Researcher: The target is a CAP domain-containing protein from Bradyrhizobium sp., with this sequence: MKALFATVLCLPLCFSHPASAEPSPASMISGFRAKQGEGSVVIDATLNRIALDQARAMAARDKLDHDVLGPFNSRMAPAKAGRAAENIAYGHEDFARTLDQWINSAGHRKNLLLPKASRVGVASAKSATSRRTYWAMVIAGDYEAPRPAAARKAVATTESRKPRQSCRMTVLGICF

The starting design is a 75-residue minibinder: MTLQDKLNEIAEKHGAKLMMVSYSYGPNGRRYSFYYKSKKLTEEDKKEIKELLKKEIKKHGYDPEDYEFEIETEE

This is the structural model for those sequences.
């Protein structure tokens, strides 16, 4: 008498989350940032759009230039970020190799490590003419309401000051 | 012709191929970094190229201290 094991299969779909063939660009960037003591970044839809438009414009013109769509500071207006950086490159079809090249360049590594960054966008586009793949990464932080120039100077001196009760600024000339 | 077009023209004339560019801004100012690959440039050649690039930046009224240059020899 041979015993038949009726293997009752658990339903096979315990794939709790998406197939993870490759980490996302944000997770790769966050992993590098963590090794260097910086905070993580998350994908931002606005920054992805900014990066995609830039990558497409560079591919269409075969031109590696931050200004193909106008100044980066102007392109960043929808994001309302107080600090931001952009890395651009061409040559690799995948993000992992592009990221490795940026890590191995001091100037591009600094942008990956932008202090107080919290959000990132990454995109690529292929040139129909040269067949080059252009990459753009936009990383940003300091998402605050615009501050007066005087407040920015106070921050630049690295001194934190308590609110002062100065003076005659009040309508009655009385501060308490 | 933009400043970057001119910088790229100088670099290519001397055998340096632009591969990556970075730019940042924030409360402490702005910074560009240019990364080039080359096949046959000596360290002395790279120094000369960087000096030409800085000179061109100055001619356009910009501060060369806002610009960094890296030239990596392939192989």
């Amino acid at each position: 008498m041979k015993a038949l094991f009726a293997t009752v299969l658990c339903l096979p779909l315990c794939f709790s989350h998406p197939a993870s063939a490759e980490p996302s660009p944000a997770s790769m960037i966050s992993g590098f940032r963590a090794k260097q003591g910086e905070g993580s970044v998350v994908i931002d839809a606005t920054l992805n759009r900014i990066a995609l438009d830039q990558a497409r414009a560079m591919a269409a013109r075969d031109k590696l230039d931050h200004d193909v769509l106008g100044p980066f500071n102007s392109r960043m207006a929808p994001a309302k970020a107080g600090r931001a950086a952009e890395n651009i490159a061409y040559g690799h079809e995948d993000f992992a190799r592009t990221l490795d090249q940026w890590i191995n360049s001091a100037g591009h590594r600094k942008n990956l490590l932008l202090p107080k960054a919290s959000r990132v966008g990454v995109a690529s586009a292929k040139s129909a003419t040269s067949r080059r793949t252009y990459w753009a990464m936009v990383i940003a932080g300091d998402y605050e309401a615009p501050r007066p120039a005087a407040a920015r100077k106070a921050v630049a001196t690295t001194e934190s000051r308590k609110p002062r009760q100065s003076c005659r600024m009040t309508v009655l000339g009385i501060c308490f | 012709m933009t400043l970057q077009d001119k910088l790229n023209e100088i670099a290519e004339k001397h055998g340096a191929k632009l591969m990556m560019v970075s730019y940042s801004y924030g409360p402490n100012g702005r910074r560009y970094s240019f990364y080039y690959k080359s096949k046959k440039l000596t360290e002395e050649d790279k120094k000369e190229i960087k000096e030409l690039l800085k000179k061109e930046i100055k001619k356009h009224g910009y501060d060369p201290e806002d610009y960094e240059f890296e030239i990596e020899t392939e192989e």

How does it sit on the target?

Modeller: All structures and binding effects here are computed, and none of these binders has been made or tested. The binder's first strand pairs backbone to backbone with target Ala84, Glu86, Ile88 and Tyr90. Its first helix meets the target loop from Lys63 to Asp65, while its second and third strands face target Ser105 to Asn111. Each replacement goes into the template, meaning the best design so far.

Researcher: Which way does S22T shift affinity for the target?

Modeller: Downward; predicted affinity drops sharply. In the binder's first strand, Ser22 rests against target His108 and makes a backbone hydrogen bond to it. Threonine keeps both contacts and adds hydrogen bonds to target His66, Glu86, Asn87 and Asn111. Those gains don't explain the drop, though the extra methyl group may crowd a tight site.

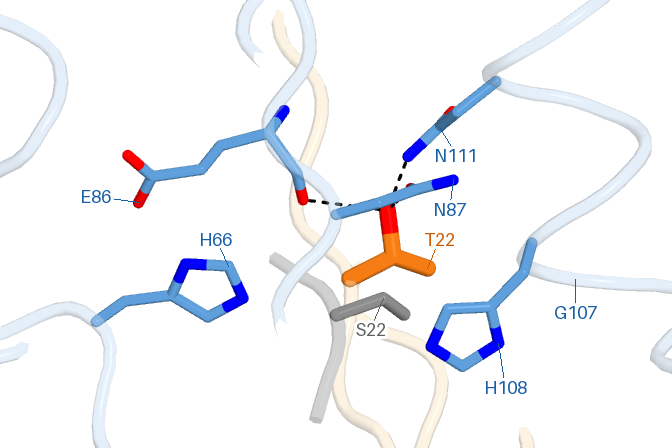
S22T near target His66, Asn87, His108 and Asn111, with the old side chain gray, the new one orange and target residues blue. Throughout, dashed lines are the polar contacts of just the one model drawn; a bond that most other predictions lack is treated as absent in the text.

Researcher: Could M19I weaken the interaction?

Modeller: Yes, it is predicted to weaken it. Binder Met19, in the first strand, pairs with the backbone of target Tyr90 and lies against that residue. Isoleucine only grazes target Tyr90 and Gln101, and the binder shifts, losing helix contacts with target Lys63, Leu64 and Asp65. A side chain branched near the backbone may fit less easily than flexible methionine.

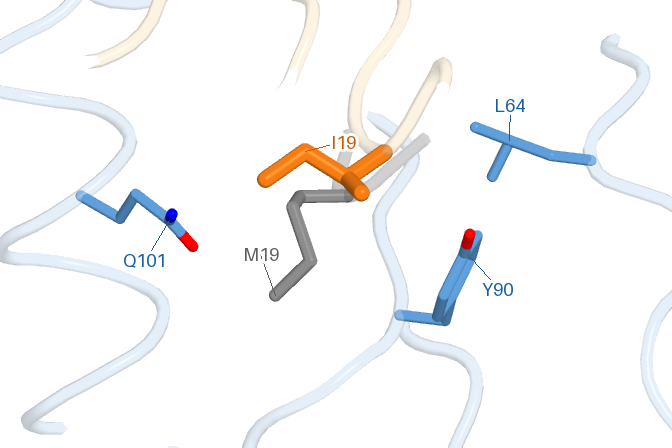
M19I beside target Leu64, Tyr90 and Gln101.

Researcher: Can the Y23L design out-bind the template?

Modeller: No, it is expected to fall far short. Binder Tyr23, also in the first strand, nestles against target His66 and Phe72 and hydrogen-bonds to Asn73. With leucine the binder sits differently, and position 23 meets target Leu64, His66 and Ile88, the former partners of binder Val21. This suggests that the aromatic ring helps hold the strand in register.

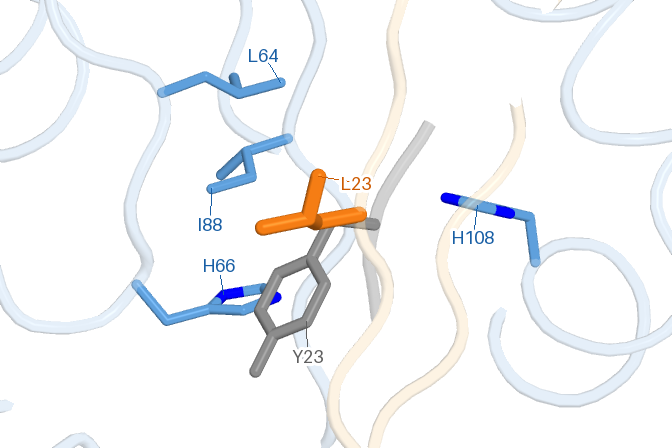
Y23L near target Leu64, His66, Ile88 and His108, with the old binder laid onto the new pose.

Researcher: In which direction does Y23F move affinity?

Modeller: Downward; modelled affinity drops. Phenylalanine preserves the backbone bonds and the packing against target His66 and Phe72, but has no hydroxyl to offer Asn73. That lost hydrogen bond is the likely cost, so both the ring and its polar tip appear useful.

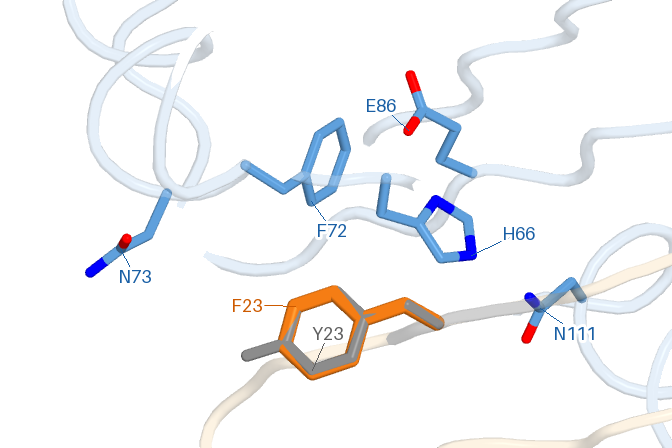
Y23F among target His66, Phe72 and Asn73.

Researcher: Might S33D loosen the interaction?

Modeller: Yes, the prediction is much weaker binding. Serine and aspartate both touch target Gly107 from the binder's second strand. However, binder Glu68 loses its salt bridge to target Lys110 and binder Glu70 its bond to target Gly107, although binder Ser22 gains a bond to target Asn111. Another negative charge may unsettle those glutamates.

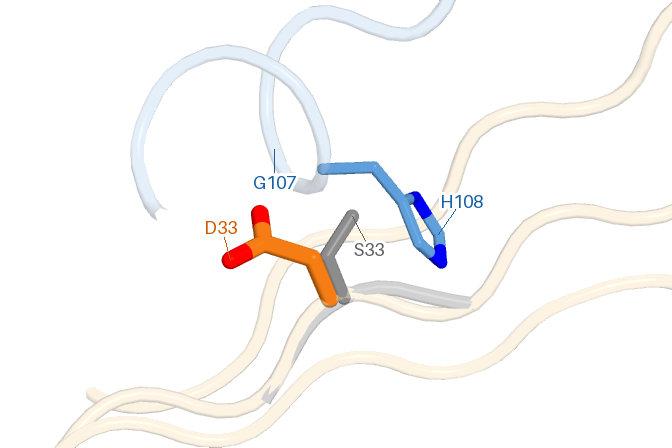
S33D next to target Gly107 and His108.

Researcher: Can K17A bind more tightly than the template?

Modeller: No, its computed binding falls far below. Binder Lys17, in the first strand, leans on target Tyr90 and sits near the like-charged Arg132. Alanine removes that possible repulsion but makes no lasting contact. The long side chain may be worth more than its charge costs.

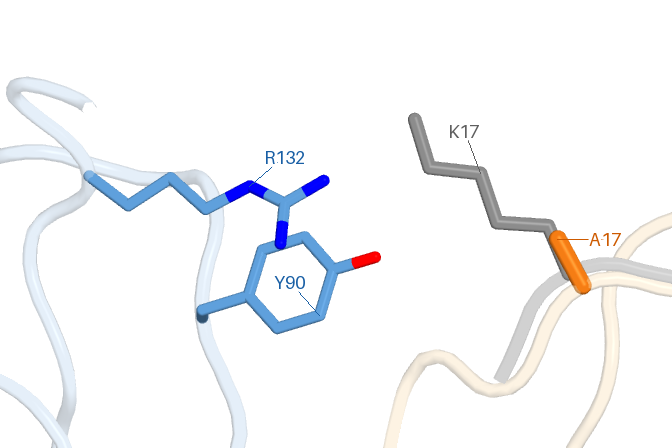
K17A with target Tyr90 and Arg132.

Researcher: Where does S22Y send affinity?

Modeller: Steeply downward, by prediction. Binder Ser22 fits against target His108, whereas the tyrosine design has no reliable placement from which to read contacts. Together with the threonine result, this suggests there is little room beyond serine.

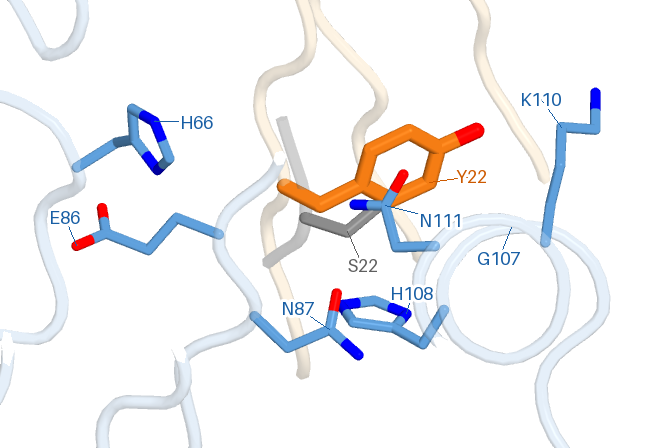
S22Y amid target His66, Asn87, His108 and Asn111.

Researcher: Could N28E weaken the hold on the target?

Modeller: Unlikely; it is predicted to strengthen it. Binder Asn28 sits in a loop with no consistent target partner. Glutamate, longer and negatively charged, forms a salt bridge with target Arg83, plausibly securing the end of the paired strand. This design becomes the template.

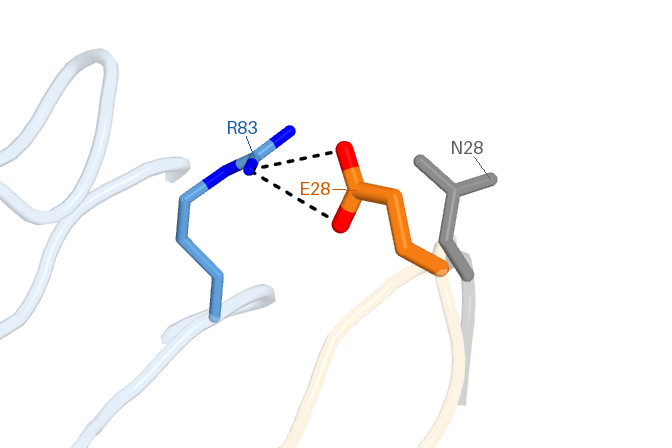
N28E beside target Arg83.

Researcher: Can D5E out-bind this new template?

Modeller: No, it is modelled to bind far less well. Binder Asp5, in the first helix, forms a salt bridge with target Lys63 and lies near the like-charged Asp65. Glutamate keeps no stable contact, and binder Tyr25 loses its packing against target Met76. The longer side chain may disturb how the binder sits, but the contacts leave the cause uncertain.

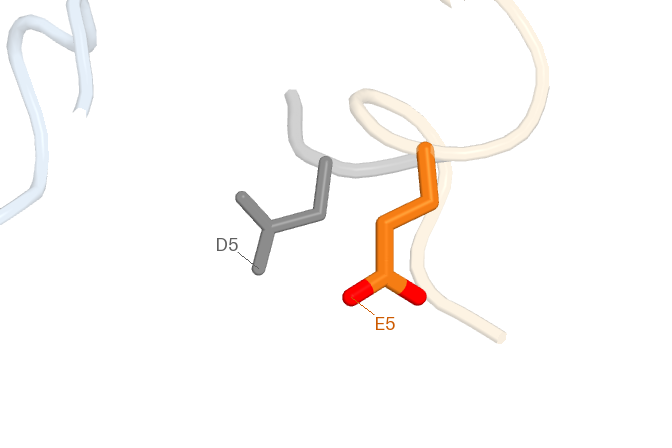
D5E with the old binder laid onto the new pose and no target residue near enough to draw.

Researcher: Which way does Y35K take affinity?

Modeller: Downward; affinity is expected to fall. Binder Tyr35, in the second strand, presses against target Ser105. Lysine only brushes target Asn104, Ser105 and His108, and binder Met19 loses its packing with target Tyr90. A broad ring probably covers this surface better than a flexible, charged chain.

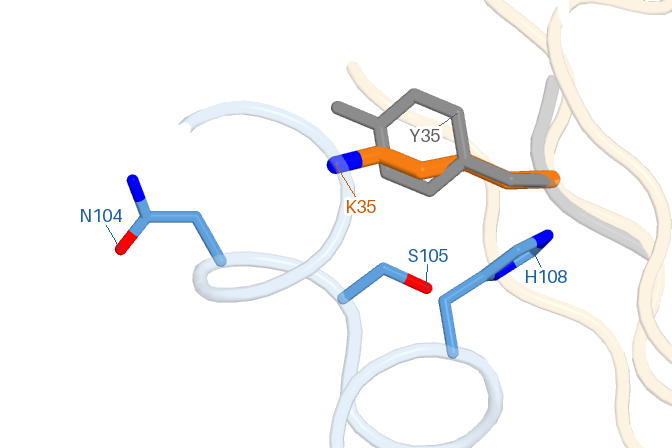
Y35K near target Asn104, Ser105 and His108, with the old binder superimposed on the new pose.

Researcher: Might V21A weaken the interaction?

Modeller: Unlikely; the computed interaction is stronger. Binder Val21, in the middle of the first strand, contacts target Leu64, His66 and Ile88. Alanine keeps the packing against Ile88 and the backbone bonds to target Ile88 and His108, while binder Gln4 loses its bond to target Leu64. Fewer contacts don't explain a gain, though a smaller side chain may let the strands settle together. V21A joins N28E in the template.

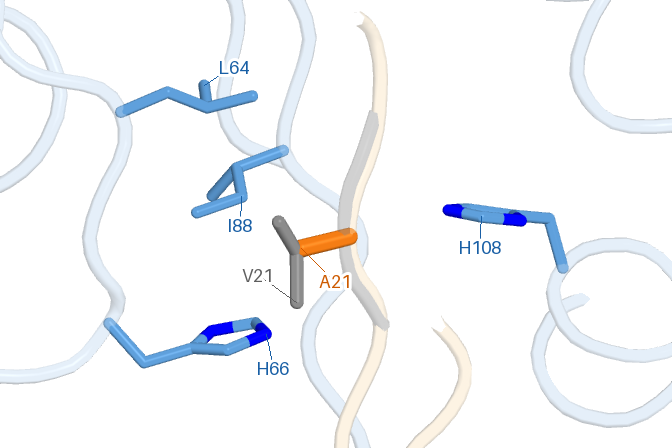
V21A among target Leu64, His66, Ile88 and His108.

Researcher: Can H60S beat that template?

Modeller: No, the prediction is about a tie. Binder His60, in the second helix, just skims target Leu172, and serine loses that touch. So marginal a contact seems to contribute little, and the template keeps histidine.

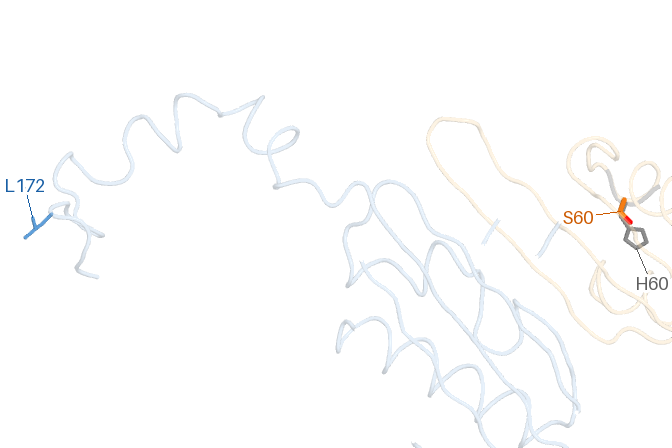
H60S near target Leu172.

Researcher: In which direction does L3I shift affinity?

Modeller: Downward, with a large predicted loss. Binder Leu3, in the first helix, has no regular partner, while isoleucine meets target Val171. The binder shifts, bringing its Tyr32 and Tyr62 against target Leu172 and Ile174, but its Glu70 lets go of target Ser105 and Ala106. The new hydrophobic contacts apparently fail to repay the lost polar ones.

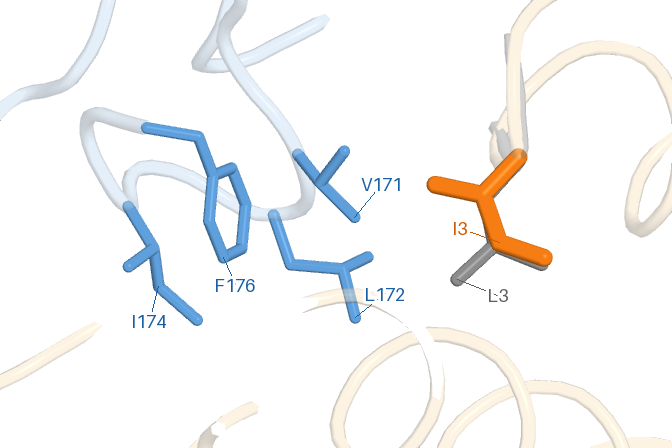
L3I with target Val171, Leu172, Ile174 and Phe176.

Researcher: Could Y32F weaken binding?

Modeller: Unlikely; modelled binding stays similar. Neither tyrosine nor phenylalanine at this position in the binder's second strand keeps a target contact, so the hydroxyl appears dispensable. The template is unchanged.

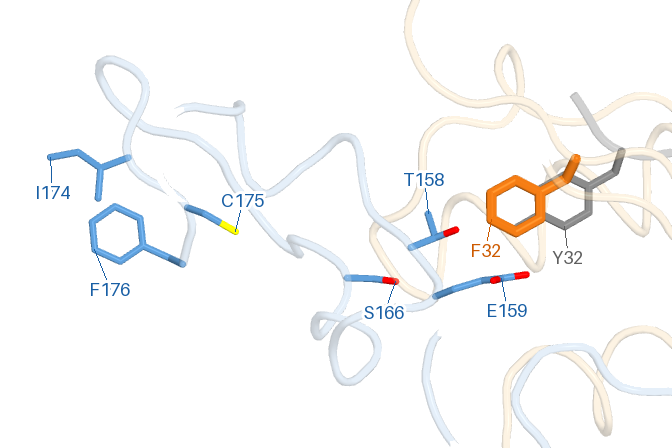
Y32F with target residues including Ser166, Ile174, Cys175 and Phe176.

Researcher: Can the Q4S design out-bind the template?

Modeller: No, they are expected to come out about level. Binder Gln4, in the first helix, rests on target Asp65, and serine hydrogen-bonds to it instead. One modest contact seems to substitute for another, and glutamine stays.

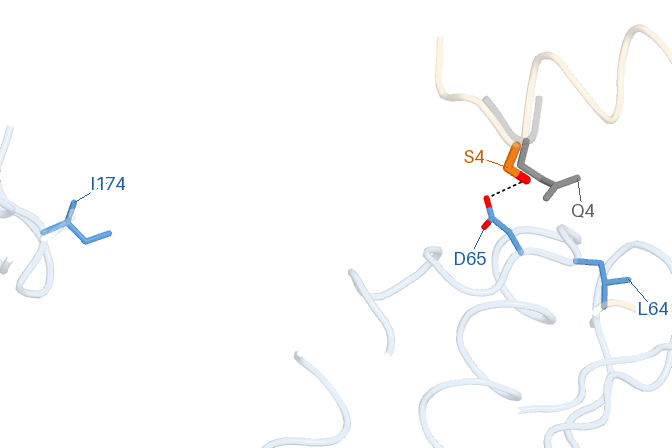
Q4S near target Leu64, Asp65 and Ile174.

Researcher: Which way does D5A move affinity?

Modeller: Neither way; predicted affinity is about the same. Alanine gives up the salt bridge and only grazes target Lys63 and Asp65, while binder Gln4 gains a hydrogen bond to the backbone of target His66. The bridge thus looks dispensable or replaceable, and its loss alone cannot explain D5E. The template keeps aspartate.

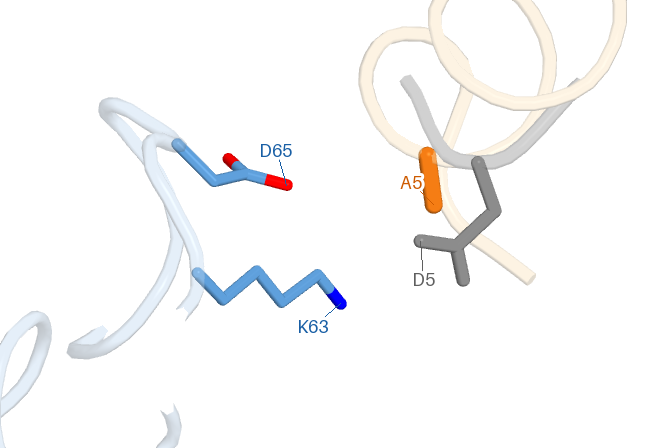
D5A beside target Lys63 and Asp65.

Researcher: Might Y32H loosen the interaction?

Modeller: Unlikely; it is computed to stay similar. Histidine, like tyrosine, finds no lasting target partner here. Binder Glu70 loses its bond to the backbone of target Gly107 at no evident cost, so that same loss probably cannot account for S33D by itself. The replacement is not carried forward.

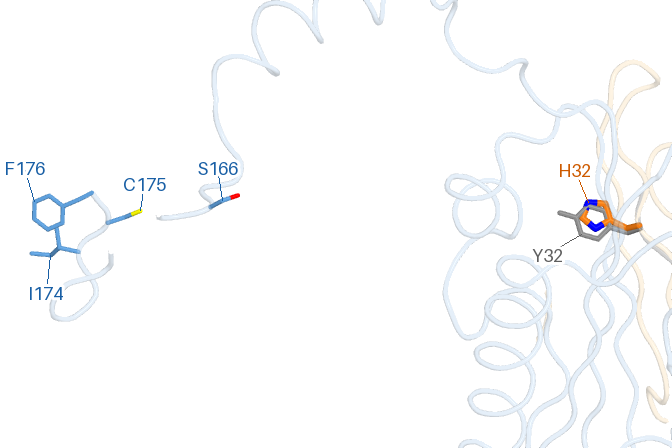
Y32H with target Ser166, Ile174, Cys175 and Phe176.

Researcher: Which design is best overall?

Modeller: The one carrying N28E and V21A. It is predicted to bind far better than the starting design, with a confidently modelled interface. Its sequence is: MTLQDKLNEIAEKHGAKLMMASYSYGPEGRRYSFYYKSKKLTEEDKKEIKELLKKEIKKHGYDPEDYEFEIETEE

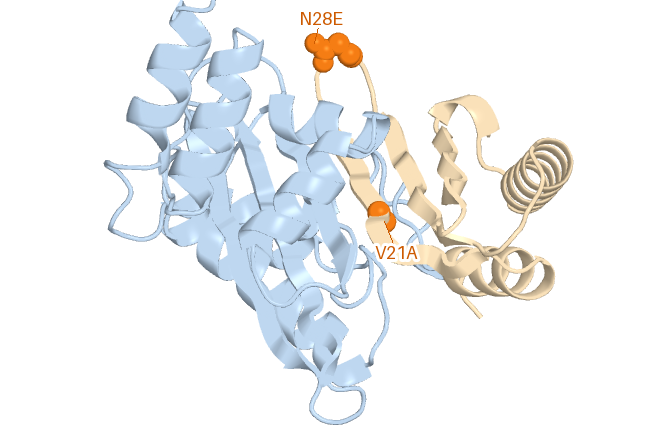
The final complex, with the target pale blue, the binder pale orange and the side chains from V21A and N28E as orange spheres.

Researcher: What does this target want from a binder?

Modeller: The predictions favor a strand paired along target Ala84 to Tyr90, with closely fitted side chains. On the binder, that means a long lysine at 17, flexible methionine at 19, small alanine and serine at 21 and 22, and tyrosine at 23, with its ring against target Phe72 and its hydroxyl at target Asn73. Binder Met20 and Tyr25 also pack broadly, though no replacement tests them. Around that strand, the predictions favor glutamate at binder position 28 to meet target Arg83, tyrosine at 35 over target Ser105, and a small, neutral serine at 33, with binder Glu68 and Glu70 keeping their polar contacts.

They disfavor added bulk at binder position 22, loss of the ring at 23 or 35, and negative charge at 33. Positions 4, 32 and 60 tolerate the replacements tried without gaining from them, and position 5 accepts alanine. Chemical similarity is no guarantee of safety: L3I, D5E, M19I and S22T all look mild, yet each lowers predicted affinity.